A nanobody on a helical face of a putative N-formylglutamate amidohydrolase

The target is a putative N-formylglutamate amidohydrolase from bacteria. The binder, a nanobody, covers a surface built mainly from two helical stretches, with a strand edge and a few loop residues at the margin. Arginines give this surface much positive charge; between them lie alanines, leucines and threonines that offer shallow, greasy ground. A binder here has to satisfy both characters at once. The structures and the rankings described below are all computed, and none of them has been measured in an assay.

Target sequence: MSSENLLGPEDPAPVELVNPKGRAPLLLVCEHAGQAVPARLGRLGLTQADLDDHIGWDIGAAALARRLALALDAPAVLQRYSRLVIDCNRPPEAPDAMPEVSDARPVPGNHALSEAARRARIDEIFTPFQEAVARQLARSGLRATFSIHSYTPRMRDGQPRAWDAGFLFREDRATSERLARALQALSGDLTIGLNQPYDVDAASDWFVPRHAEPSGLPHSLVEIRNDHIREASGQALWTTRLAHIFRPFLMETSA

Starting nanobody sequence: QVQLVESGGGLVQPGGSLRLSCAASGSNIEYSIMGWYRQAPGKQRELVAHILDDLITNYADSVKGRFTISRDNAKNTVYLQMNSLKPEDTAVYYCNEIGDLDYPFDEDYPDQFSSWGQGTQVTVSS

Folding the sequences together gives this model.
């Protein structure tokens, strides 16, 4: 029925492929990398300041993912559109995939969405991203996959979050524990969480249950507190930290 | 703003060795991804090697096993040790600091946030 596509000629493609010919046996993913909103949706009724804040994207995560991809010679798949348009780490039917409220802030452009409007976001933004991840995961010889995220030190209605970083998992606890121990050994003053600040669940998450677990690869969803990676110096430091703890997976033989 | 100055180029016979240096000033490069690129006449600039630190390095296939990239953060300097040089290694060699990656990758302008040196000539001929 739609006579117009959601994405017009001036809208960016939903997928950013970084280092797509990278030779490392690792896939990096960043579902909340971008802040783009289709021109036809304006700013979803929000201010630019809201879209620049953690509700709009994972502050610093894209820069971290790009730095890691180049440093490790690994491919990375990044989503260019704001998580407020459609959250690519949620099943599309989840109530918070196209949230009407995020961190106590109404998102007017998501109120009373028609089924056609929802389908357009799924077809033009969500699905191309998931297909790009799946294509990369189908490459032979991969030994691990990691999703790169950031989180705010405090939600408006929440308690301060003391963890500097977290490793999130469902079935593959061993990979997250290995990463956490390695990071702790490198940096003794960090407070590192397992399944912090969030749990992972098949009804509410996508990367872990829908990509990583079916692949059979060692995996983790990595969360860095965003106050650590707002600036280039922190992004550089955390790139070094994560590159060192990811590197052993690149050197392991499949057996 | 970082300033990069390459040195150590010259004329060498096939099979010889050279060590290139890239001295950085104006900014600390400790956590930067640093690289060496080269450009032969009439060709595009190509990656030779890059380094995050002494454990995380990458090399172009054409130089693997012959060239070694390293860094000395106390001296704010990056090196390229070039052994077993071949005539096809003849080029101007450029040092590079990969810049701010907060912005989306742009295939048309891949080095728009990078800092480059002026280059040092390496010539391999009998």

Residues are numbered sequentially along each chain, not by an antibody scheme. In the starting model, the nanobody's first loop places Tyr31 on target Ala236, Leu237 and Thr240, and Ile33 on target Arg67 and Ala71. The second loop brings Leu52, Asp53, Leu55, Ile56 and Asn58 to the helices, while Asp61 in the framework forms a salt bridge with target Arg23. The third loop runs along target Arg66 and reaches Glu16 on the strand. This design is the first incumbent.

The first variant carries leucine in place of Asp100, in the third loop. The aspartate sits at the rim of the interface, just within reach of target Gln235. The replacement is predicted to be strongly unfavorable for binding, and the incumbent stays. The model finds no placement for the variant that can be trusted, so no new contacts can be read. Losing a negative charge near an arginine-rich surface may be part of the cause.

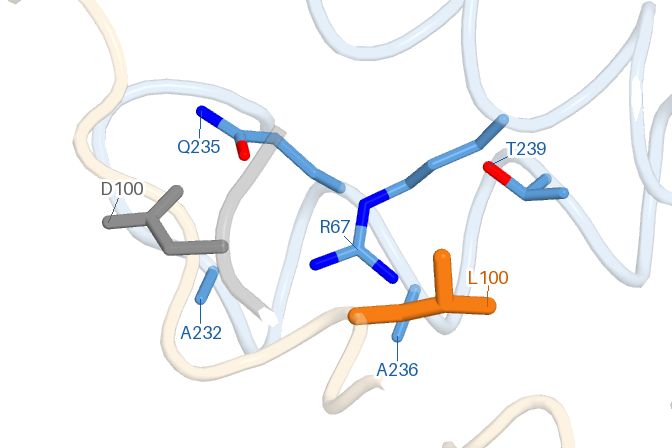
Leucine in place of Asp100, with the old side chain gray, the new one orange and target residues Arg67, Ala232, Gln235, Ala236 and Thr239 blue. The close-ups each come from a single predicted structure, whose polar contacts are dashed; the discussion ignores those that don't recur across predictions.

The second variant has aspartate in place of Asn28, in the first loop. The asparagine has no lasting contact with the target. The variant's predicted affinity for the target is lower than the incumbent's, and the replacement is not kept. Asp28 also stays clear of the target, but its neighbors shift: Tyr31 gains a backbone hydrogen bond to target Arg67 and packing on Ser233, while Ile33 and Leu52 both lose their packing on Ala71. These mixed changes do not clearly explain the result.

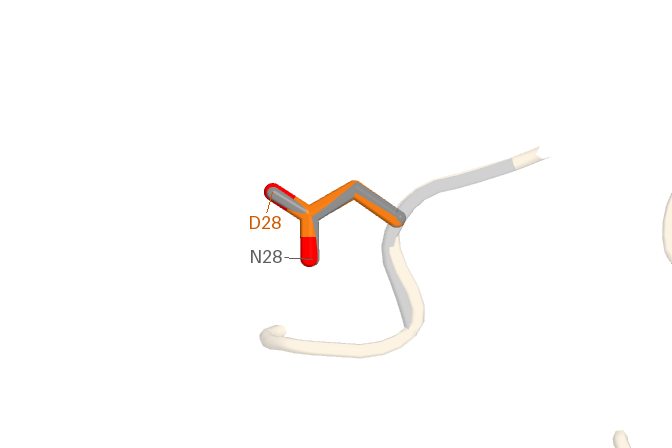
Aspartate in place of Asn28, a position with no target residue close enough to be drawn.

The third variant puts tyrosine in place of His50, in the second loop, where the histidine lightly grazes target Leu70. This variant is likely to bind the target far less avidly than the incumbent, which is retained. The prediction yields no dependable pose. Tyrosine is the larger side chain, and a plausible inference is that the space beside Leu70 does not accommodate it.

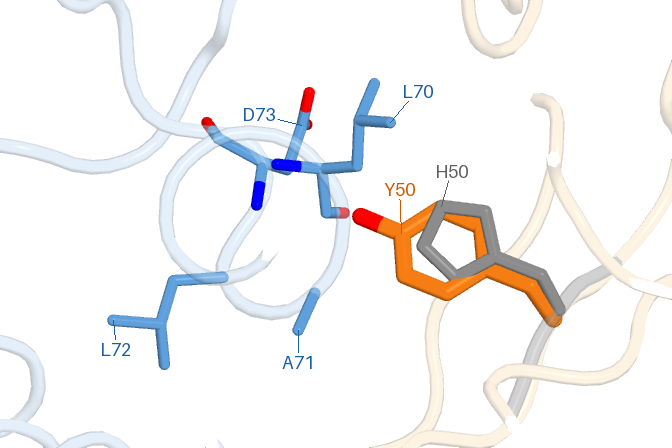
Tyrosine in place of His50, shown near target residues Leu70, Ala71, Leu72 and Asp73.

The fourth variant combines two replacements: valine for Tyr31 in the first loop and arginine for Leu101 in the third. Tyr31 packs on target Ala236, Leu237 and Thr240; Leu101 packs on target Arg66 and Arg67, and its backbone hydrogen-bonds to Arg66. With both installed, the binder is predicted to prove much inferior, and neither is carried forward. No reliable arrangement emerges. Arginine at 101 would bring positive charge toward two target arginines, a likely source of repulsion, but the shorter valine may contribute too, and the pair cannot be separated.

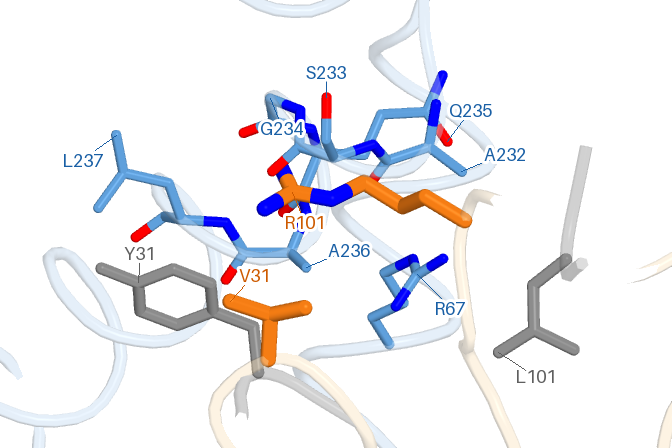
Valine in place of Tyr31 and arginine in place of Leu101, with target residues Arg67, Ala232, Ser233, Gly234, Gln235, Ala236 and Leu237.

The fifth variant also changes two residues, both in the third loop: isoleucine replaces Phe105, and leucine replaces Pro110. Phe105 makes a backbone hydrogen bond to target Glu16, while Pro110 has no steady contact. Checked in silico, the pair looks like a major upgrade, and the variant becomes the incumbent. Ile105 keeps the backbone bond and now packs on target Arg66. Leu110 remains without contact, though nearby Pro104 reaches Arg80 and Tyr109 reaches Leu70. The compact, greasy isoleucine may suit this spot better, but the gain belongs to the pair.

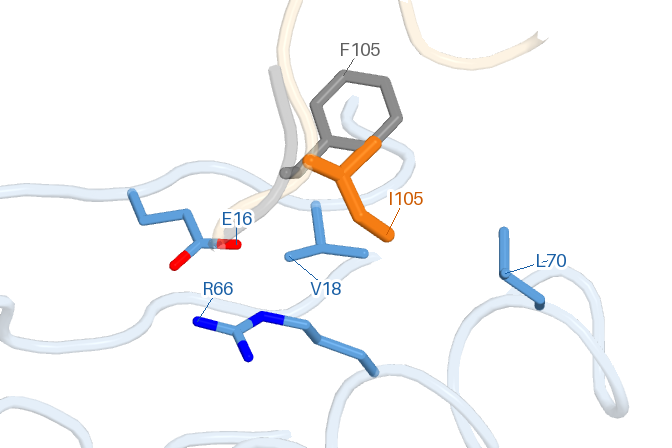
Isoleucine in place of Phe105, shown with target residues Glu16, Val18, Arg66 and Leu70.

The sixth variant places asparagine at Leu52 and phenylalanine at Asp102. In the new incumbent, Leu52 packs on target Ala71, and Asp102 hydrogen-bonds to Arg66 through its backbone. Together the replacements are predicted to be highly unfavorable for binding, and the incumbent stands. The variant has no pose worth interpreting. A polar asparagine is a poor match for the greasy patch at Ala71, and the other change removes a negative charge near an arginine; either could be responsible.

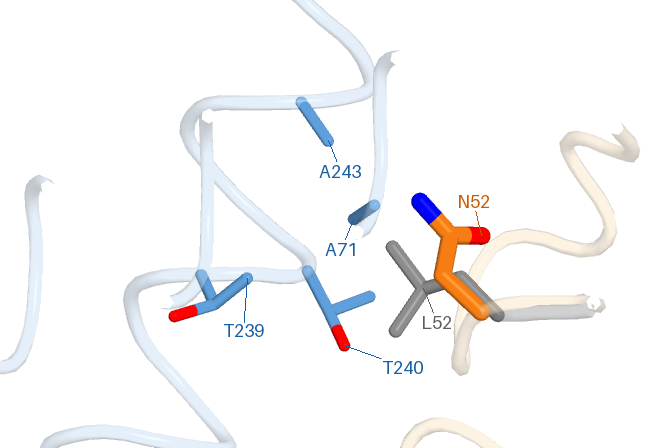
Asparagine in place of Leu52, near target residues Ala71, Thr239, Thr240 and Ala243.

The seventh variant has leucine in place of Ile56, in the second loop. The isoleucine packs on target Ala243, His244 and Arg247. Predicted affinity for the target is lower than the incumbent's, so isoleucine remains. Leu56 still packs on Ala243 and Arg247 but no longer on His244. The two side chains are equally greasy and differ only in where they branch, which suggests that shape matters here.

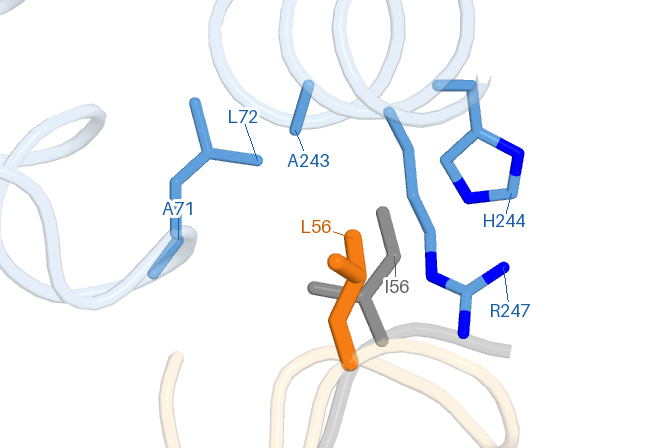
Leucine in place of Ile56, with target residues Ala71, Leu72, Ala243, His244 and Arg247.

The eighth variant joins histidine in place of Tyr31 to asparagine in place of Leu52. The tyrosine packs on target Ala236, Leu237 and Thr240, the leucine on Ala71. The variant is likely to bind far less avidly than the incumbent, and both replacements are dropped. The model cannot settle the complex. Both new side chains are more polar than those they replace, which may weaken packing on this part of the helices, but their effects are not separated.

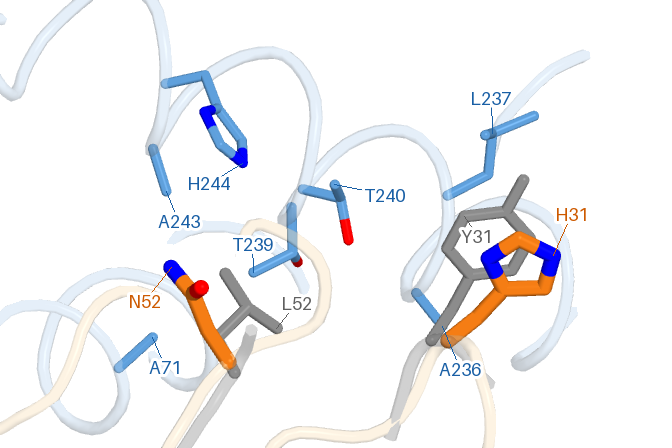
Histidine in place of Tyr31 and asparagine in place of Leu52, with target residues Ala71, Ala236, Leu237, Thr239, Thr240, Ala243 and His244.

The ninth variant sets aspartate in place of Leu55 and arginine in place of Leu110. Leu55 packs on target His244 and Arg247 and makes a backbone hydrogen bond to the latter; Leu110 touches nothing steadily. With these two installed, the binder is predicted to prove far inferior, and the incumbent is unchanged. Again the computed pose is too uncertain to read. Aspartate gives up the greasy surface that leucine lays on His244, which may outweigh any attraction to Arg247, though the added arginine at 110 could also be at fault.

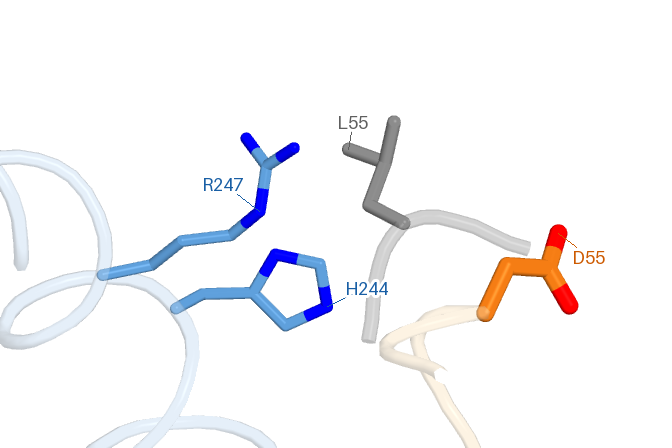
Aspartate in place of Leu55, shown with target residues His244 and Arg247.

The tenth variant has phenylalanine in place of Leu101. The leucine packs on target Arg66 and Arg67 and holds Arg66 by a backbone hydrogen bond. Checked in silico, the replacement looks like an upgrade, and it is carried forward. Phe101 keeps all of these contacts and adds packing on Ala63 and Leu70. Its larger aromatic ring probably covers more of the helix, and such rings also sit well against arginine side chains.

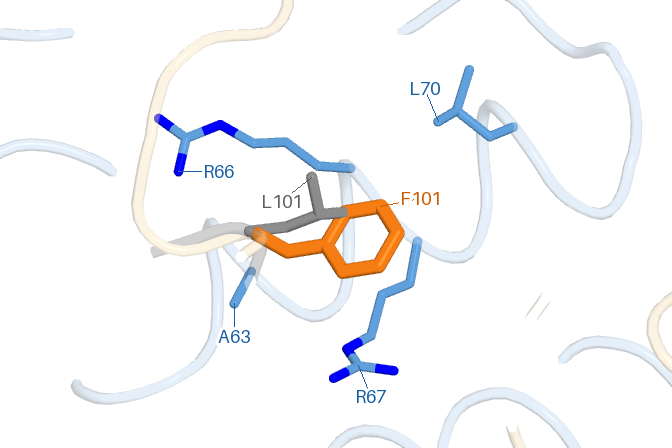
Phenylalanine in place of Leu101, with target residues Ala63, Arg66, Arg67 and Leu70.

The eleventh variant puts tyrosine in place of Phe113, near the end of the third loop and away from the target. The replacement is predicted to be favorable for binding, and the variant becomes the incumbent. Tyr113 does not touch the target either. Elsewhere, Tyr31 gains a backbone hydrogen bond to Arg67 and packing on Ser233, and Ile33 gains packing on Leu70; Leu55 loses its packing on Arg247, and Asp102 its backbone bond to Arg66. The benefit must be indirect, and the contacts do not show how it arises.

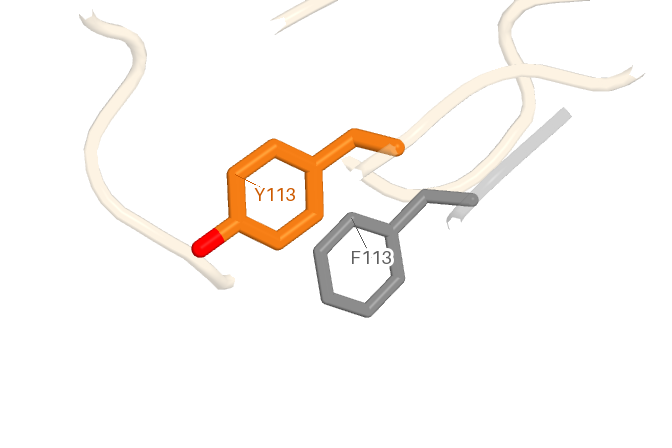
Tyrosine in place of Phe113, a position with no target residue close enough to be drawn.

The twelfth variant returns to leucine in place of Ile56, now in the current incumbent, where the isoleucine packs on target Ala71, Leu72, Ala243, His244 and Arg247. The variant's predicted affinity is much lower than the incumbent's, and isoleucine stays. Leu56 keeps only Ala71 and Ala243. Asp53 also loses its hydrogen bond to His244, Pro104 its packing on Arg80, and Ile105 its packing on Val18. As before, the position of the branch seems to decide how well the side chain fits.

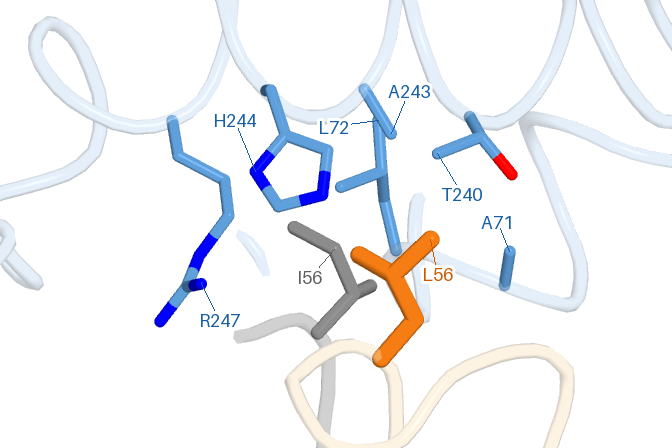
Leucine in place of Ile56 in the later design, with target residues Ala71, Leu72, Thr240, Ala243, His244 and Arg247.

The thirteenth variant pairs that same leucine at Ile56 with histidine in place of Asp106, a third-loop residue that has no steady contact. The double variant is likely to bind far less avidly than the incumbent and is set aside. Leu56 now packs on Ala243 alone, and His106 only brushes target Leu17. The hydrogen bond from Asp53 to His244 and the backbone bond from Leu55 to Arg247 both disappear. Leucine at 56 is predicted to be harmful by itself; what histidine adds remains unknown.

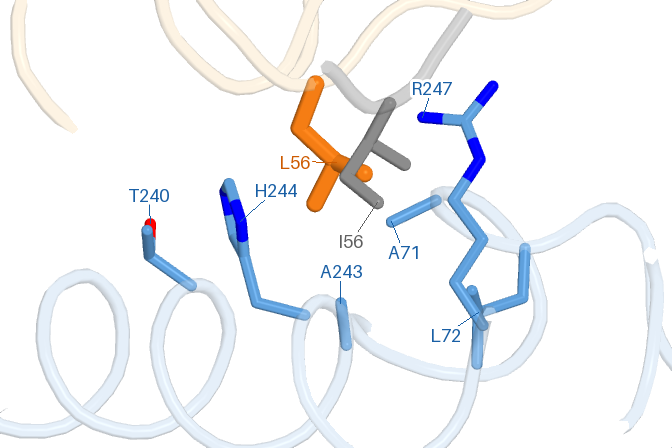
Leucine in place of Ile56, from the variant that also carries histidine at 106, with target residues Ala71, Leu72, Thr240, Ala243, His244 and Arg247.

The fourteenth variant has isoleucine in place of Thr57, a second-loop residue without a steady target contact. With it installed, the binder is predicted to prove greatly inferior, and threonine is kept. Ile57 gains a backbone hydrogen bond to Arg247, yet Asp53 exchanges its bond to His244 for one to Thr240, Leu52 leaves Ala71, and Leu55 leaves His244. The bulkier, greasier side chain may push the loop out of register.

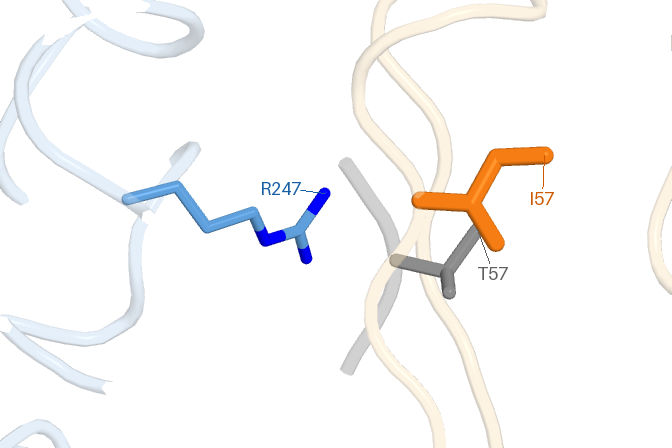
Isoleucine in place of Thr57, shown with target residue Arg247.

The fifteenth variant places valine at Tyr103, in the third loop, where the tyrosine hydrogen-bonds to target Arg66 through its backbone. Checked in silico, it looks like a severe downgrade, and the incumbent remains. Val103 keeps that backbone bond, so the loss lies elsewhere: Asp53 again moves from His244 to Thr240, Leu55 loses its backbone bond to Arg247, and Ile56 leaves Ala71. The large aromatic side chain may help to hold the binder's loops in place.

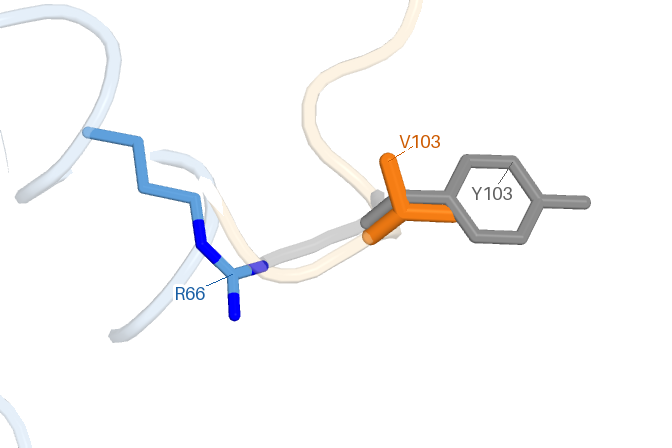
Valine in place of Tyr103, shown with target residue Arg66.

The best design overall is therefore the eleventh variant, which carries Phe101, Ile105, Leu110 and Tyr113. It is predicted to be far better than the starting nanobody.

Final nanobody sequence: QVQLVESGGGLVQPGGSLRLSCAASGSNIEYSIMGWYRQAPGKQRELVAHILDDLITNYADSVKGRFTISRDNAKNTVYLQMNSLKPEDTAVYYCNEIGDFDYPIDEDYLDQYSSWGQGTQVTVSS

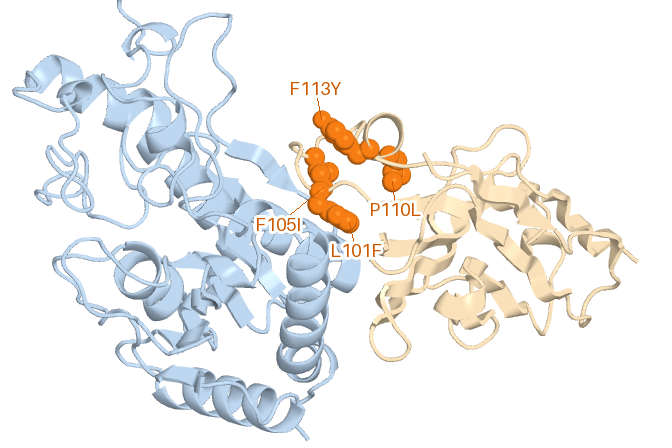
The whole final complex, with the target pale blue, the binder pale orange and the side chains that differ from the start as orange spheres.

For this target, the predictions favor a binder that lays greasy side chains on the helices and keeps its polar contacts in register. Position 101 calls for a large aromatic group against Arg66, Arg67 and Leu70; arginine there is doubtful, though it was tried only alongside another change. Position 56 wants isoleucine specifically, since leucine falls short each time. Leucine at 52 and 55 and tyrosine at 31 are best kept, although the evidence comes only from paired replacements. Isoleucine at 105 fits beside Glu16, Val18, Arg66 and Leu70, with its credit shared with Leu110.

Among the polar positions, Asp53 is worth protecting: its hydrogen bond to His244 is missing from each of the last four variants, all predicted to be much weaker. His50, whose side chain hydrogen-bonds to the backbone of Leu70 in the final model, should not become tyrosine. Asp61 and Asn58, never varied, supply a salt bridge to Arg23 and a hydrogen bond to the backbone of Ala71. Residues with little or no direct contact also matter: Asp100, Thr57 and the side chain of Tyr103 are best left alone, while tyrosine at 113 helps for reasons the contacts do not reveal. What to avoid, then, is polarity on the greasy patches, added positive charge near the arginines, and bulk or trimming that disturbs the loops.